Editing a minibinder against a DNA repair methyltransferase

The surface this binder covers is one helix and its flanking loops on methylated-DNA--protein-cysteine methyltransferase from Urinicoccus. Proline, alanine and leucine give it a nonpolar stretch, bordered by polar and acidic side chains. The binder has 65 residues and meets it with two helices and the loop between them.

Target sequence: MYQSIYQSPLGPLILLDQEGGLCSVYFLDGQNPPVYPEKESPALQAGRLWLEAYFHGDSPALDDLPLAPQGTPFQKDVWDLLREIPYGQVTSYGVLARVLAKKYGREKMSARAVGAALAKNSLAIILPCHRVLDGQGFLRGYAWGLERKKTLLEGEGLKIVQDRVIQAPLASFGDL

Starting binder: SPDERGLKAVLRGLRRRAKRYKNDPKKRELLKKYEKVAKKFGFKEEEEEFRKALKKLKKDDDDDN

Co-folded model of the target and the binder:
Amino acid sequence: MYQSIYQSPLGPLILLDQEGGLCSVYFLDGQNPPVYPEKESPALQAGRLWLEAYFHGDSPALDDLPLAPQGTPFQKDVWDLLREIPYGQVTSYGVLARVLAKKYGREKMSARAVGAALAKNSLAIILPCHRVLDGQGFLRGYAWGLERKKTLLEGEGLKIVQDRVIQAPLASFGDL
Amino acid sequence: SPDERGLKAVLRGLRRRAKRYKNDPKKRELLKKYEKVAKKFGFKEEEEEFRKALKKLKKDDDDDN
């Protein structure tokens, strides 16, 4: 496993490469940094370039990144839906829960369980859990702090008043 | 290698998107960085595409003045 550090406008990000895949991106907020060898592997370079373009106001495609997020099968299913949320658009915990219920052949899925899986997102920003709001458009929470979530959403062109996205452009998850 | 293919794909995607931002003051710095990365990893085709984009951006600046 290799690491690199990207100094983002929102604080330092640790990027981890496992076997040529970008497996972790997280904000370093007073934790001890990891002890893996530092190397700008092709996967880490790709992740860095993607993040740099994102913070410049671009909307780079996720399909290009060699992603290898670590998690349970349920977490991975939730995170796969995040990949479908376009830049500058949002969704809700409830919408994601309904999409997963249909995937599993169930009438209902817990929005709280979706929220818990989002809190364990292994790829900050790249898997855009910051684009998930409650049903009334409130930010609610973010694994790396509400101020970062607000700044990311505003950087994507969204207007926020008192922790609520105003006139939110809603992502679509197909006709299922 | 598989991870080099991923980096190539990212660079190609960034090249396509950069065509949209001819008036962005930071676009030149980003294109120069992308060219350097392509050169570092020996991606000749991608390096040339970024070099062409930088040349076109300089021409657009000259035409505006």

All structures and binding outcomes here come from computation, and none has been measured. Each design is built from and compared with the parent, meaning the best design so far.

The first design has lysine in place of Arg17 and valine in place of Phe41. Its predicted affinity is far lower than the parent's. Arg17, on the binder's first helix, forms a salt bridge with target Asp58 and a hydrogen bond to the backbone of target Ser59. Phe41, on the second helix, rests on target Pro42 and Gln45. Lysine keeps the charge but has fewer hydrogen-bond donors, and valine has less reach than a ring. The variant has no reliable pose, so these remain possible explanations.

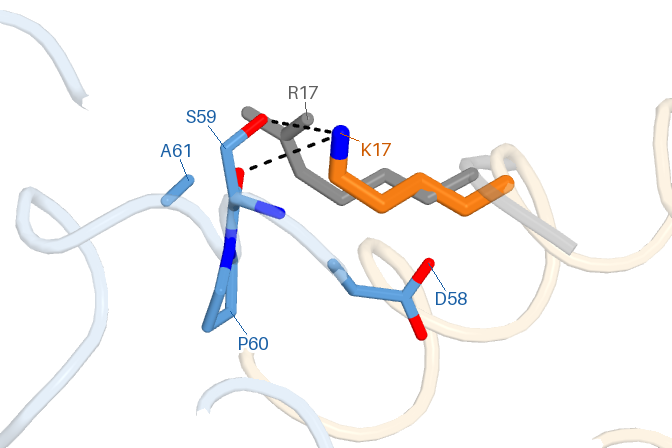
Lysine in place of Arg17 near target Asp58, Ser59 and Pro60, with the old side chain gray, the new one orange and target residues blue. Only one of the repeated predictions is pictured each time, with dashes for its possible hydrogen bonds; only those that persist from model to model count as bonds in the text.

With phenylalanine in place of Val10 and valine in place of Leu14, modelled binding is diminished. Both lie on the first helix. Val10 touches target Ala46, Asp64 and Leu65, whereas the ring exchanges Ala46 for Leu49 and Trp50. The shorter Val14 loses leucine's hold on target Leu49. Binder Leu30 gains contacts while Asp3 loses them, suggesting that the new shapes seat the binder differently.

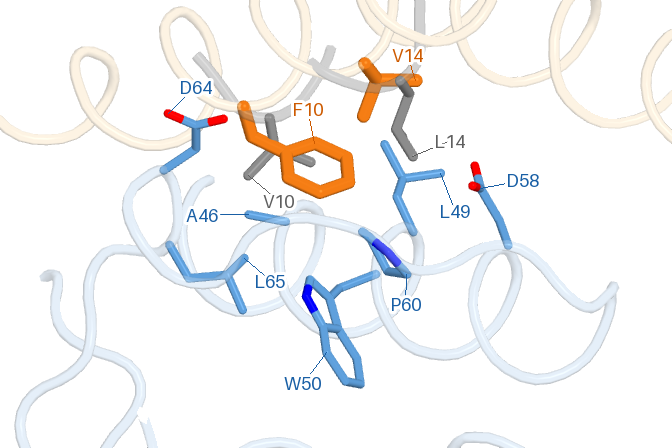
Phenylalanine in place of Val10 and valine in place of Leu14, with target Ala46, Leu49, Trp50, Asp64 and Leu65.

A design with glycine in place of Arg17 and proline in place of Lys40 is set against the parent, and its predicted binding is far inferior. No dependable pose emerges. Glycine has no side chain to pair with target Asp58. Binder Lys40 only grazes the target, but proline there could disrupt the second helix, since it lacks a backbone hydrogen-bond donor.

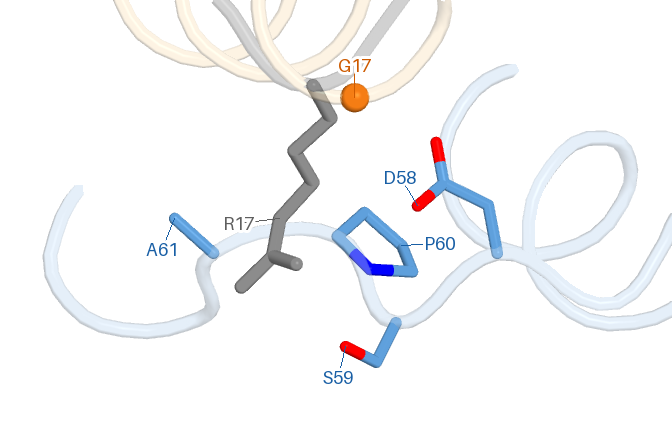
Glycine in place of Arg17, with target Asp58, Ser59, Pro60 and Ala61.

For aspartate in place of Glu4 and asparagine in place of Leu14, the computed change in binding is a large decrease. In the parent, Glu4 lies against target Pro42 and Leu14 against target Leu49. Aspartate shortens the first side chain, and asparagine puts a polar amide beside a hydrocarbon. Both could erode nonpolar packing, though the variant's placement is too uncertain to show it.

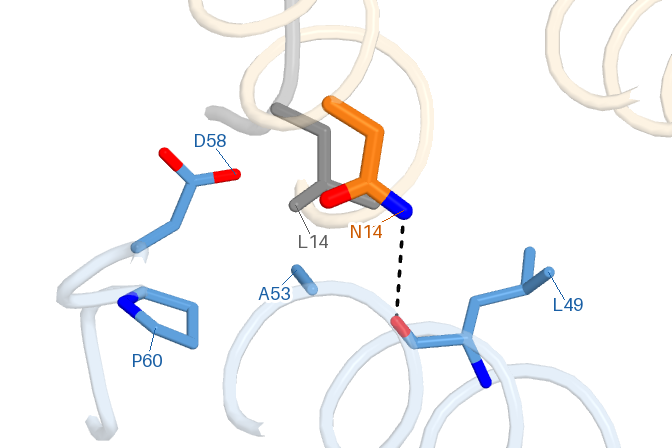
Asparagine in place of Leu14, with target Leu49, Ala53, Asp58 and Pro60.

The expected consequence of arginine in place of Val10, leucine in place of Tyr34 and methionine in place of Phe41 is greatly weakened binding. The binder finds no convincing position. Arginine brings a long, charged chain where valine fits against target Ala46 and Leu65. The other edits remove second-helix rings that cover target Leu49 and Pro42, respectively. Any of these could contribute.

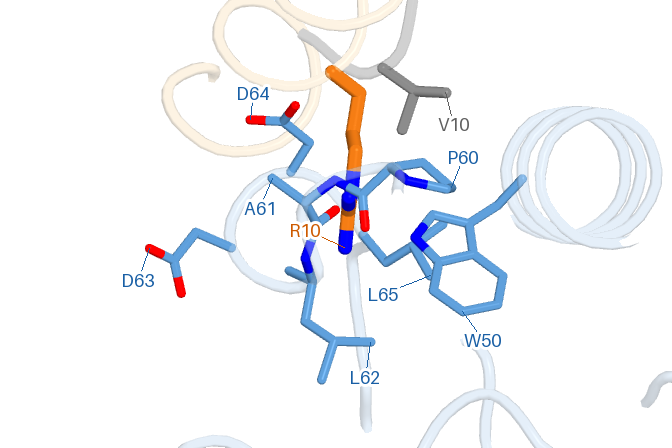
Arginine in place of Val10, laid onto the parent's pose, with target Trp50, Asp63, Asp64 and Leu65.

With tyrosine in place of Gly6, asparagine in place of Arg17 and threonine in place of Lys26, affinity appears much lower in the prediction. Gly6 skims target Asp64 and Pro66, where a ring may lack room. Asparagine cannot reproduce arginine's salt bridge to target Asp58, and threonine is shorter than the lysine lying against target His56. Without a trustworthy pose, the effects cannot be separated.

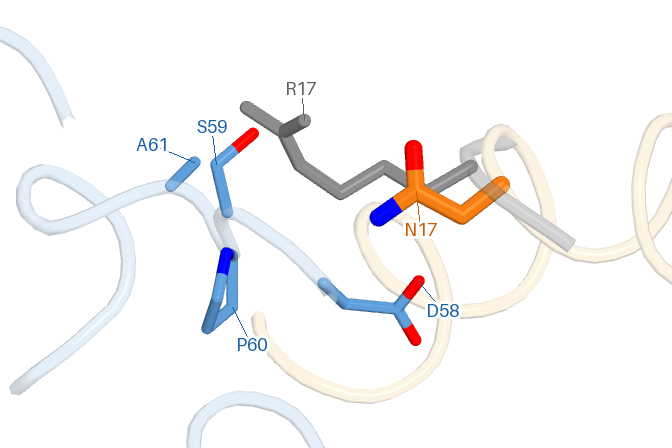
Asparagine in place of Arg17, with target Asp58, Ser59, Pro60 and Ala61.

Given asparagine in place of Asp3, phenylalanine in place of Leu7 and glutamine in place of Lys33, predicted binding is roughly preserved, and the parent stays. Asn3 removes a negative charge near target Asp17. Phe7 keeps target Pro42 but loses Gln45 and Ala46, while Gln33 trades a salt bridge with target Glu52 for a hydrogen bond. The binder shifts, gaining contacts through its Pro2, Arg5 and Val10 as its Leu11 and Leu14 leave target Leu49. Gains and losses may cancel.

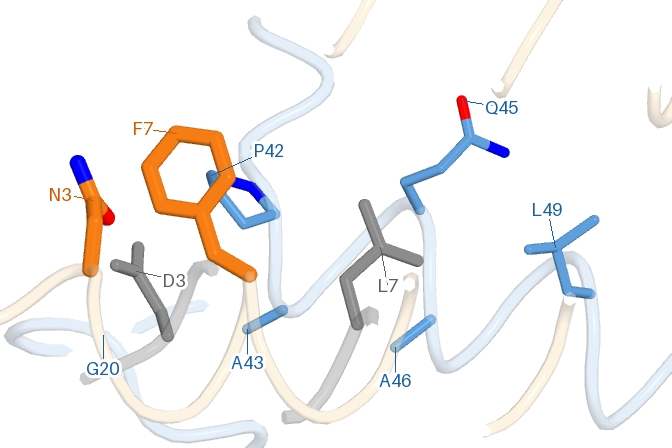
Asparagine in place of Asp3 and phenylalanine in place of Leu7, with target Gly20, Pro42, Gln45 and Ala46.

When a design with methionine in place of Lys33 and asparagine in place of Val37 is compared with the parent, its modelled binding is inferior. On the second helix, Met33 still touches target Glu52 but offers neither a charge nor a side-chain hydrogen-bond donor. Asn37 keeps target Leu49, now with a polar side chain, and loses Gln45. Binder Tyr21 gains a hydrogen bond to target Asp58, apparently too little to compensate.

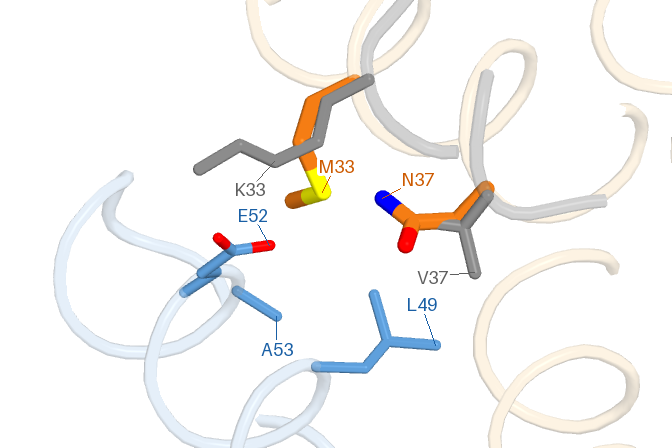
Methionine in place of Lys33 and asparagine in place of Val37, with target Leu49, Glu52 and Ala53 and the old binder laid onto the new pose.

For isoleucine in place of Leu14 and leucine in place of Lys27, the prediction is a steep decrease in binding. Lys27 has no persistent target contact, which draws suspicion to position 14. Isoleucine, like valine, branches close to the backbone and may fit target Leu49 less well than leucine. However, the pose is unresolved, and the edit at 27 could affect the binder's own fold.

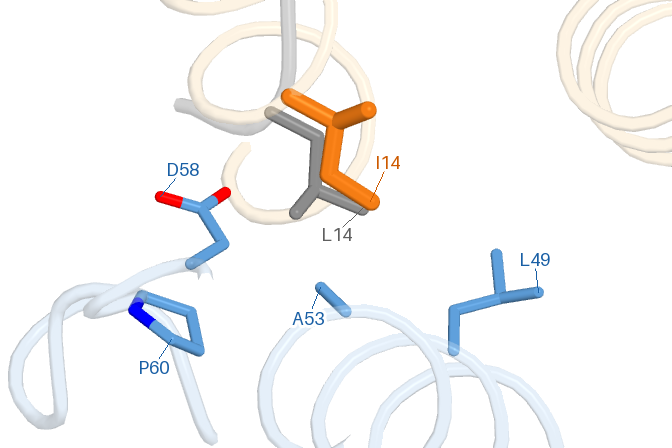
Isoleucine in place of Leu14, with target Leu49, Ala53, Asp58 and Pro60.

Methionine in place of Leu11, alanine in place of Arg17 and histidine in place of Phe41 together yield much weaker computed binding. Met11 only brushes target Leu49, where leucine sits firmly, and Ala17 gives up the salt bridge and backbone hydrogen bond. His41 forms a hydrogen bond to target Gln45 but loses the packing on Pro42. Binder Tyr21 again bonds to target Asp58, yet these polar gains seem a poor exchange.

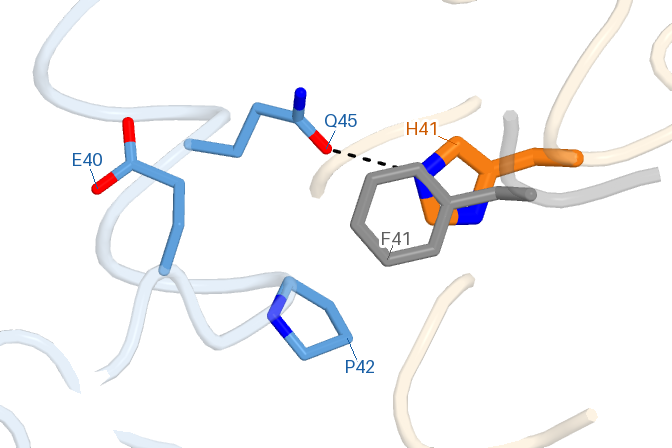
Histidine in place of Phe41, with target Glu40, Pro42 and Gln45.

A design with isoleucine in place of Ala9 and leucine in place of Lys26 seemingly has far lower affinity, as modelled. Ala9, on the first helix, sits against target Asp64, and a bulkier hydrocarbon might crowd that acid. Leu26 lacks the length and polar tip of the lysine beside target His56. No credible pose is available to test either idea.

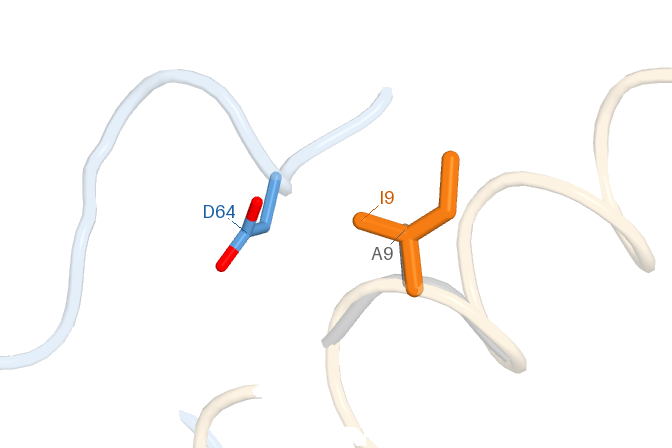
Isoleucine in place of Ala9, with target Asp64.

With arginine in place of Ala9 and leucine in place of Phe41, predicted binding is sharply diminished. Arginine might seem a natural partner for target Asp64, but the binder has no assured placement. As with isoleucine, bulk at position 9 may be the difficulty. Alternatively, leucine may fail to replace the flat ring over target Pro42 and Gln45.

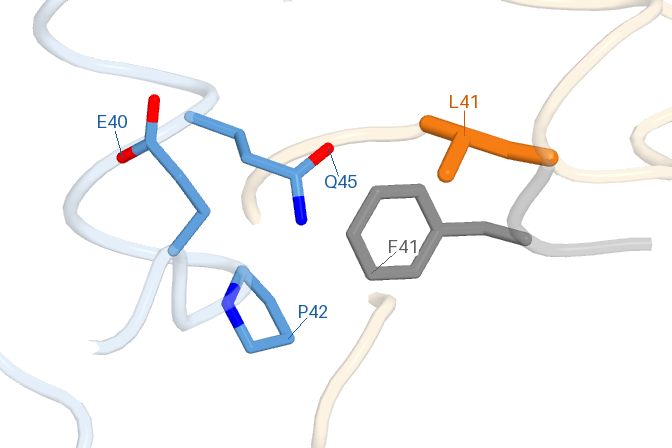
Leucine in place of Phe41, with target Glu40, Pro42 and Gln45.

Measured against the parent in the model, a design with valine in place of Leu7 and arginine in place of Lys33 binds far less well. Leu7 spans target Pro42, Gln45 and Ala46, which valine may be too short to do. Arginine could in principle retain the salt bridge with target Glu52, but its broader tip may fit differently. The pose is too doubtful to decide.

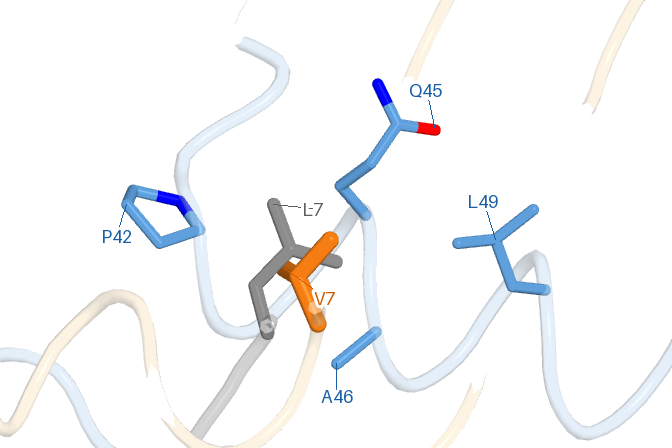
Valine in place of Leu7, with target Pro42, Gln45, Ala46 and Leu49.

For isoleucine in place of Leu7, alanine in place of Gly13 and tyrosine in place of Leu14, expected binding shows a large decrease. All three lie on the first helix, and no clear pose results. Like valine, Ile7 branches near the backbone, which the leucine and phenylalanine seen here earlier do not. Ala13 adds a methyl near target Asp64, and Tyr14 may be the wrong shape for target Leu49.

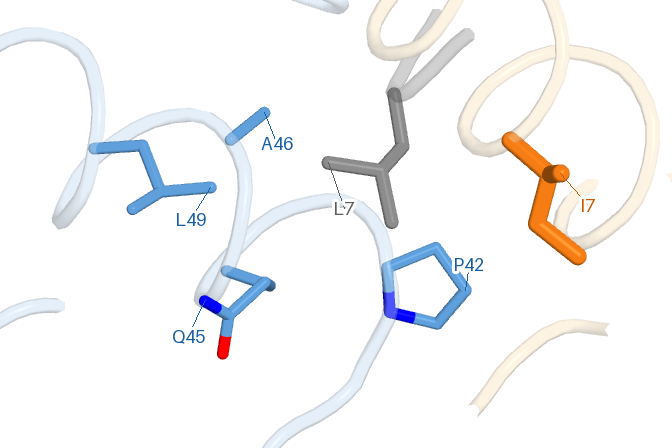
Isoleucine in place of Leu7, with target Pro42, Gln45, Ala46 and Leu49.

The predicted consequence of tryptophan in place of Tyr21 and phenylalanine in place of Leu30 is strengthened binding. Tyr21, in the binder's loop, only grazes target Asp58, and Leu30, on the second helix, scarcely reaches target His56. Both new rings settle against His56. Broad aromatic faces suit a histidine ring and plausibly fill out a loose edge of the interface, though neither edit is tested alone. This design becomes the parent.

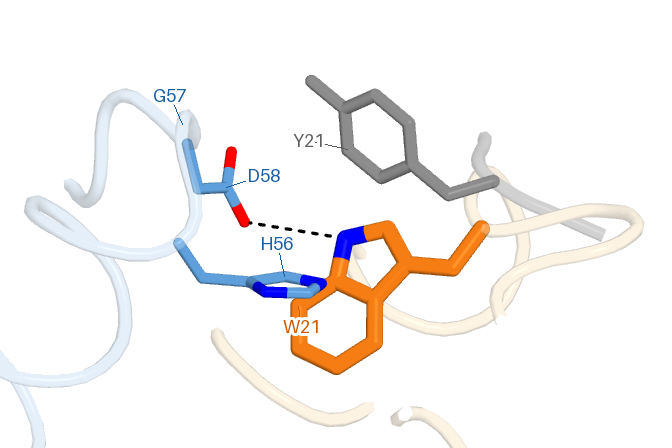
Tryptophan in place of Tyr21, with target His56, Gly57 and Asp58.

With asparagine in place of Lys26, threonine in place of Phe30 and serine in place of Val37, computed affinity is far below the new parent's. Lys26 and Phe30 cover target His56, while Val37 covers target Gln45 and Leu49. Small polar replacements probably strip packing from both parts of the second helix, although the variant has no reliable pose to confirm it.

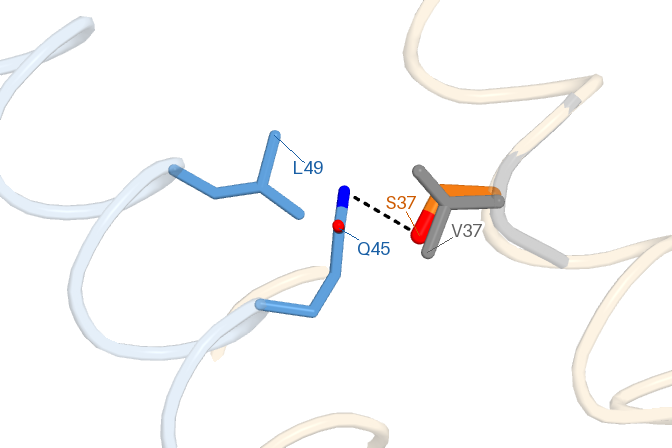
Serine in place of Val37, with target Gln45 and Leu49.

Given leucine in place of Glu4, leucine in place of Lys19 and glutamate in place of Lys32, modelled binding is enhanced. Leu4 touches target Pro42 as glutamate does, but a hydrocarbon may suit the proline ring better. Positions 19 and 32 make no lasting target contact before or after, so contacts do not explain their role. Elsewhere, binder Trp21, Asp24 and Phe41 gain packing against target Asp58, His56 and Ser41, respectively. All three edits are carried forward.

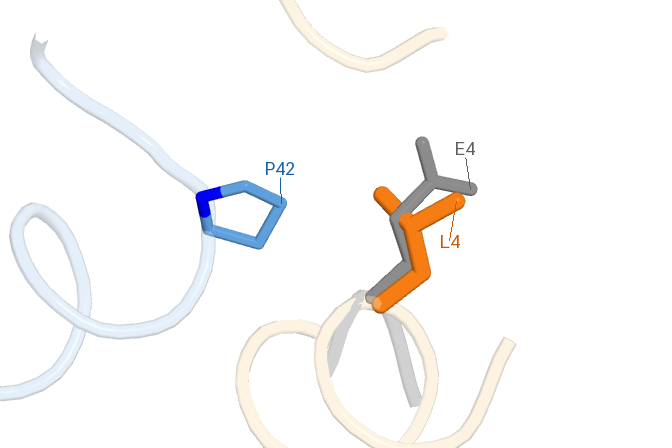
Leucine in place of Glu4, with target Pro42.

This design is the best overall, and is predicted to bind far better than the start, with a confidently modelled interface. It carries the new binder residues Leu4, Leu19, Trp21, Phe30 and Glu32.

Final binder: SPDLRGLKAVLRGLRRRALRWKNDPKKREFLEKYEKVAKKFGFKEEEEEFRKALKKLKKDDDDDN

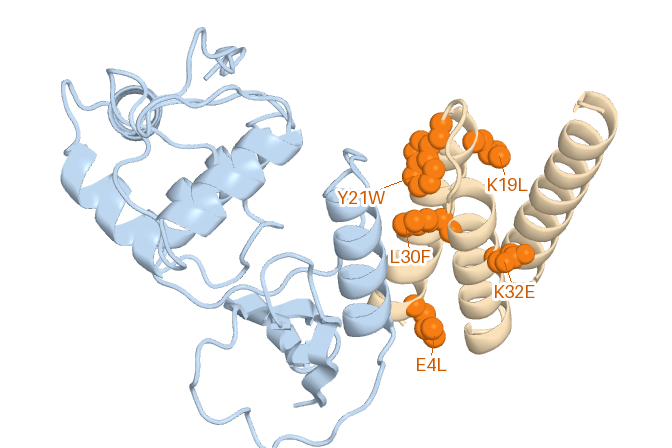
The final complex, with the target pale blue, the binder pale orange and side chains that differ from the start as orange spheres.

The predictions favor a closely fitted nonpolar face along the target helix. Binder Leu4, Leu7 and Phe41 gather around target Pro42, and binder Leu11, Leu14, Tyr34 and Val37 around target Leu49. Small side chains appear best at binder positions 9 and 10, beside target Asp64.

Farther along, they favor aromatic rings at binder positions 21 and 30, joining Asp24 and Lys26 around target His56. Binder Arg17 supplies the charge and hydrogen bonds for target Asp58 and Ser59. Binder Lys33 pairs with target Glu52, although glutamine is tolerated there in one combination.

The predictions argue against replacing Arg17, Leu14 or Phe41, even with similar residues, and against valine or isoleucine at position 7, extra bulk at 9 or 10, and small polar side chains at 30 or 37. Because every design combines edits, these preferences are inferred from the pattern across designs.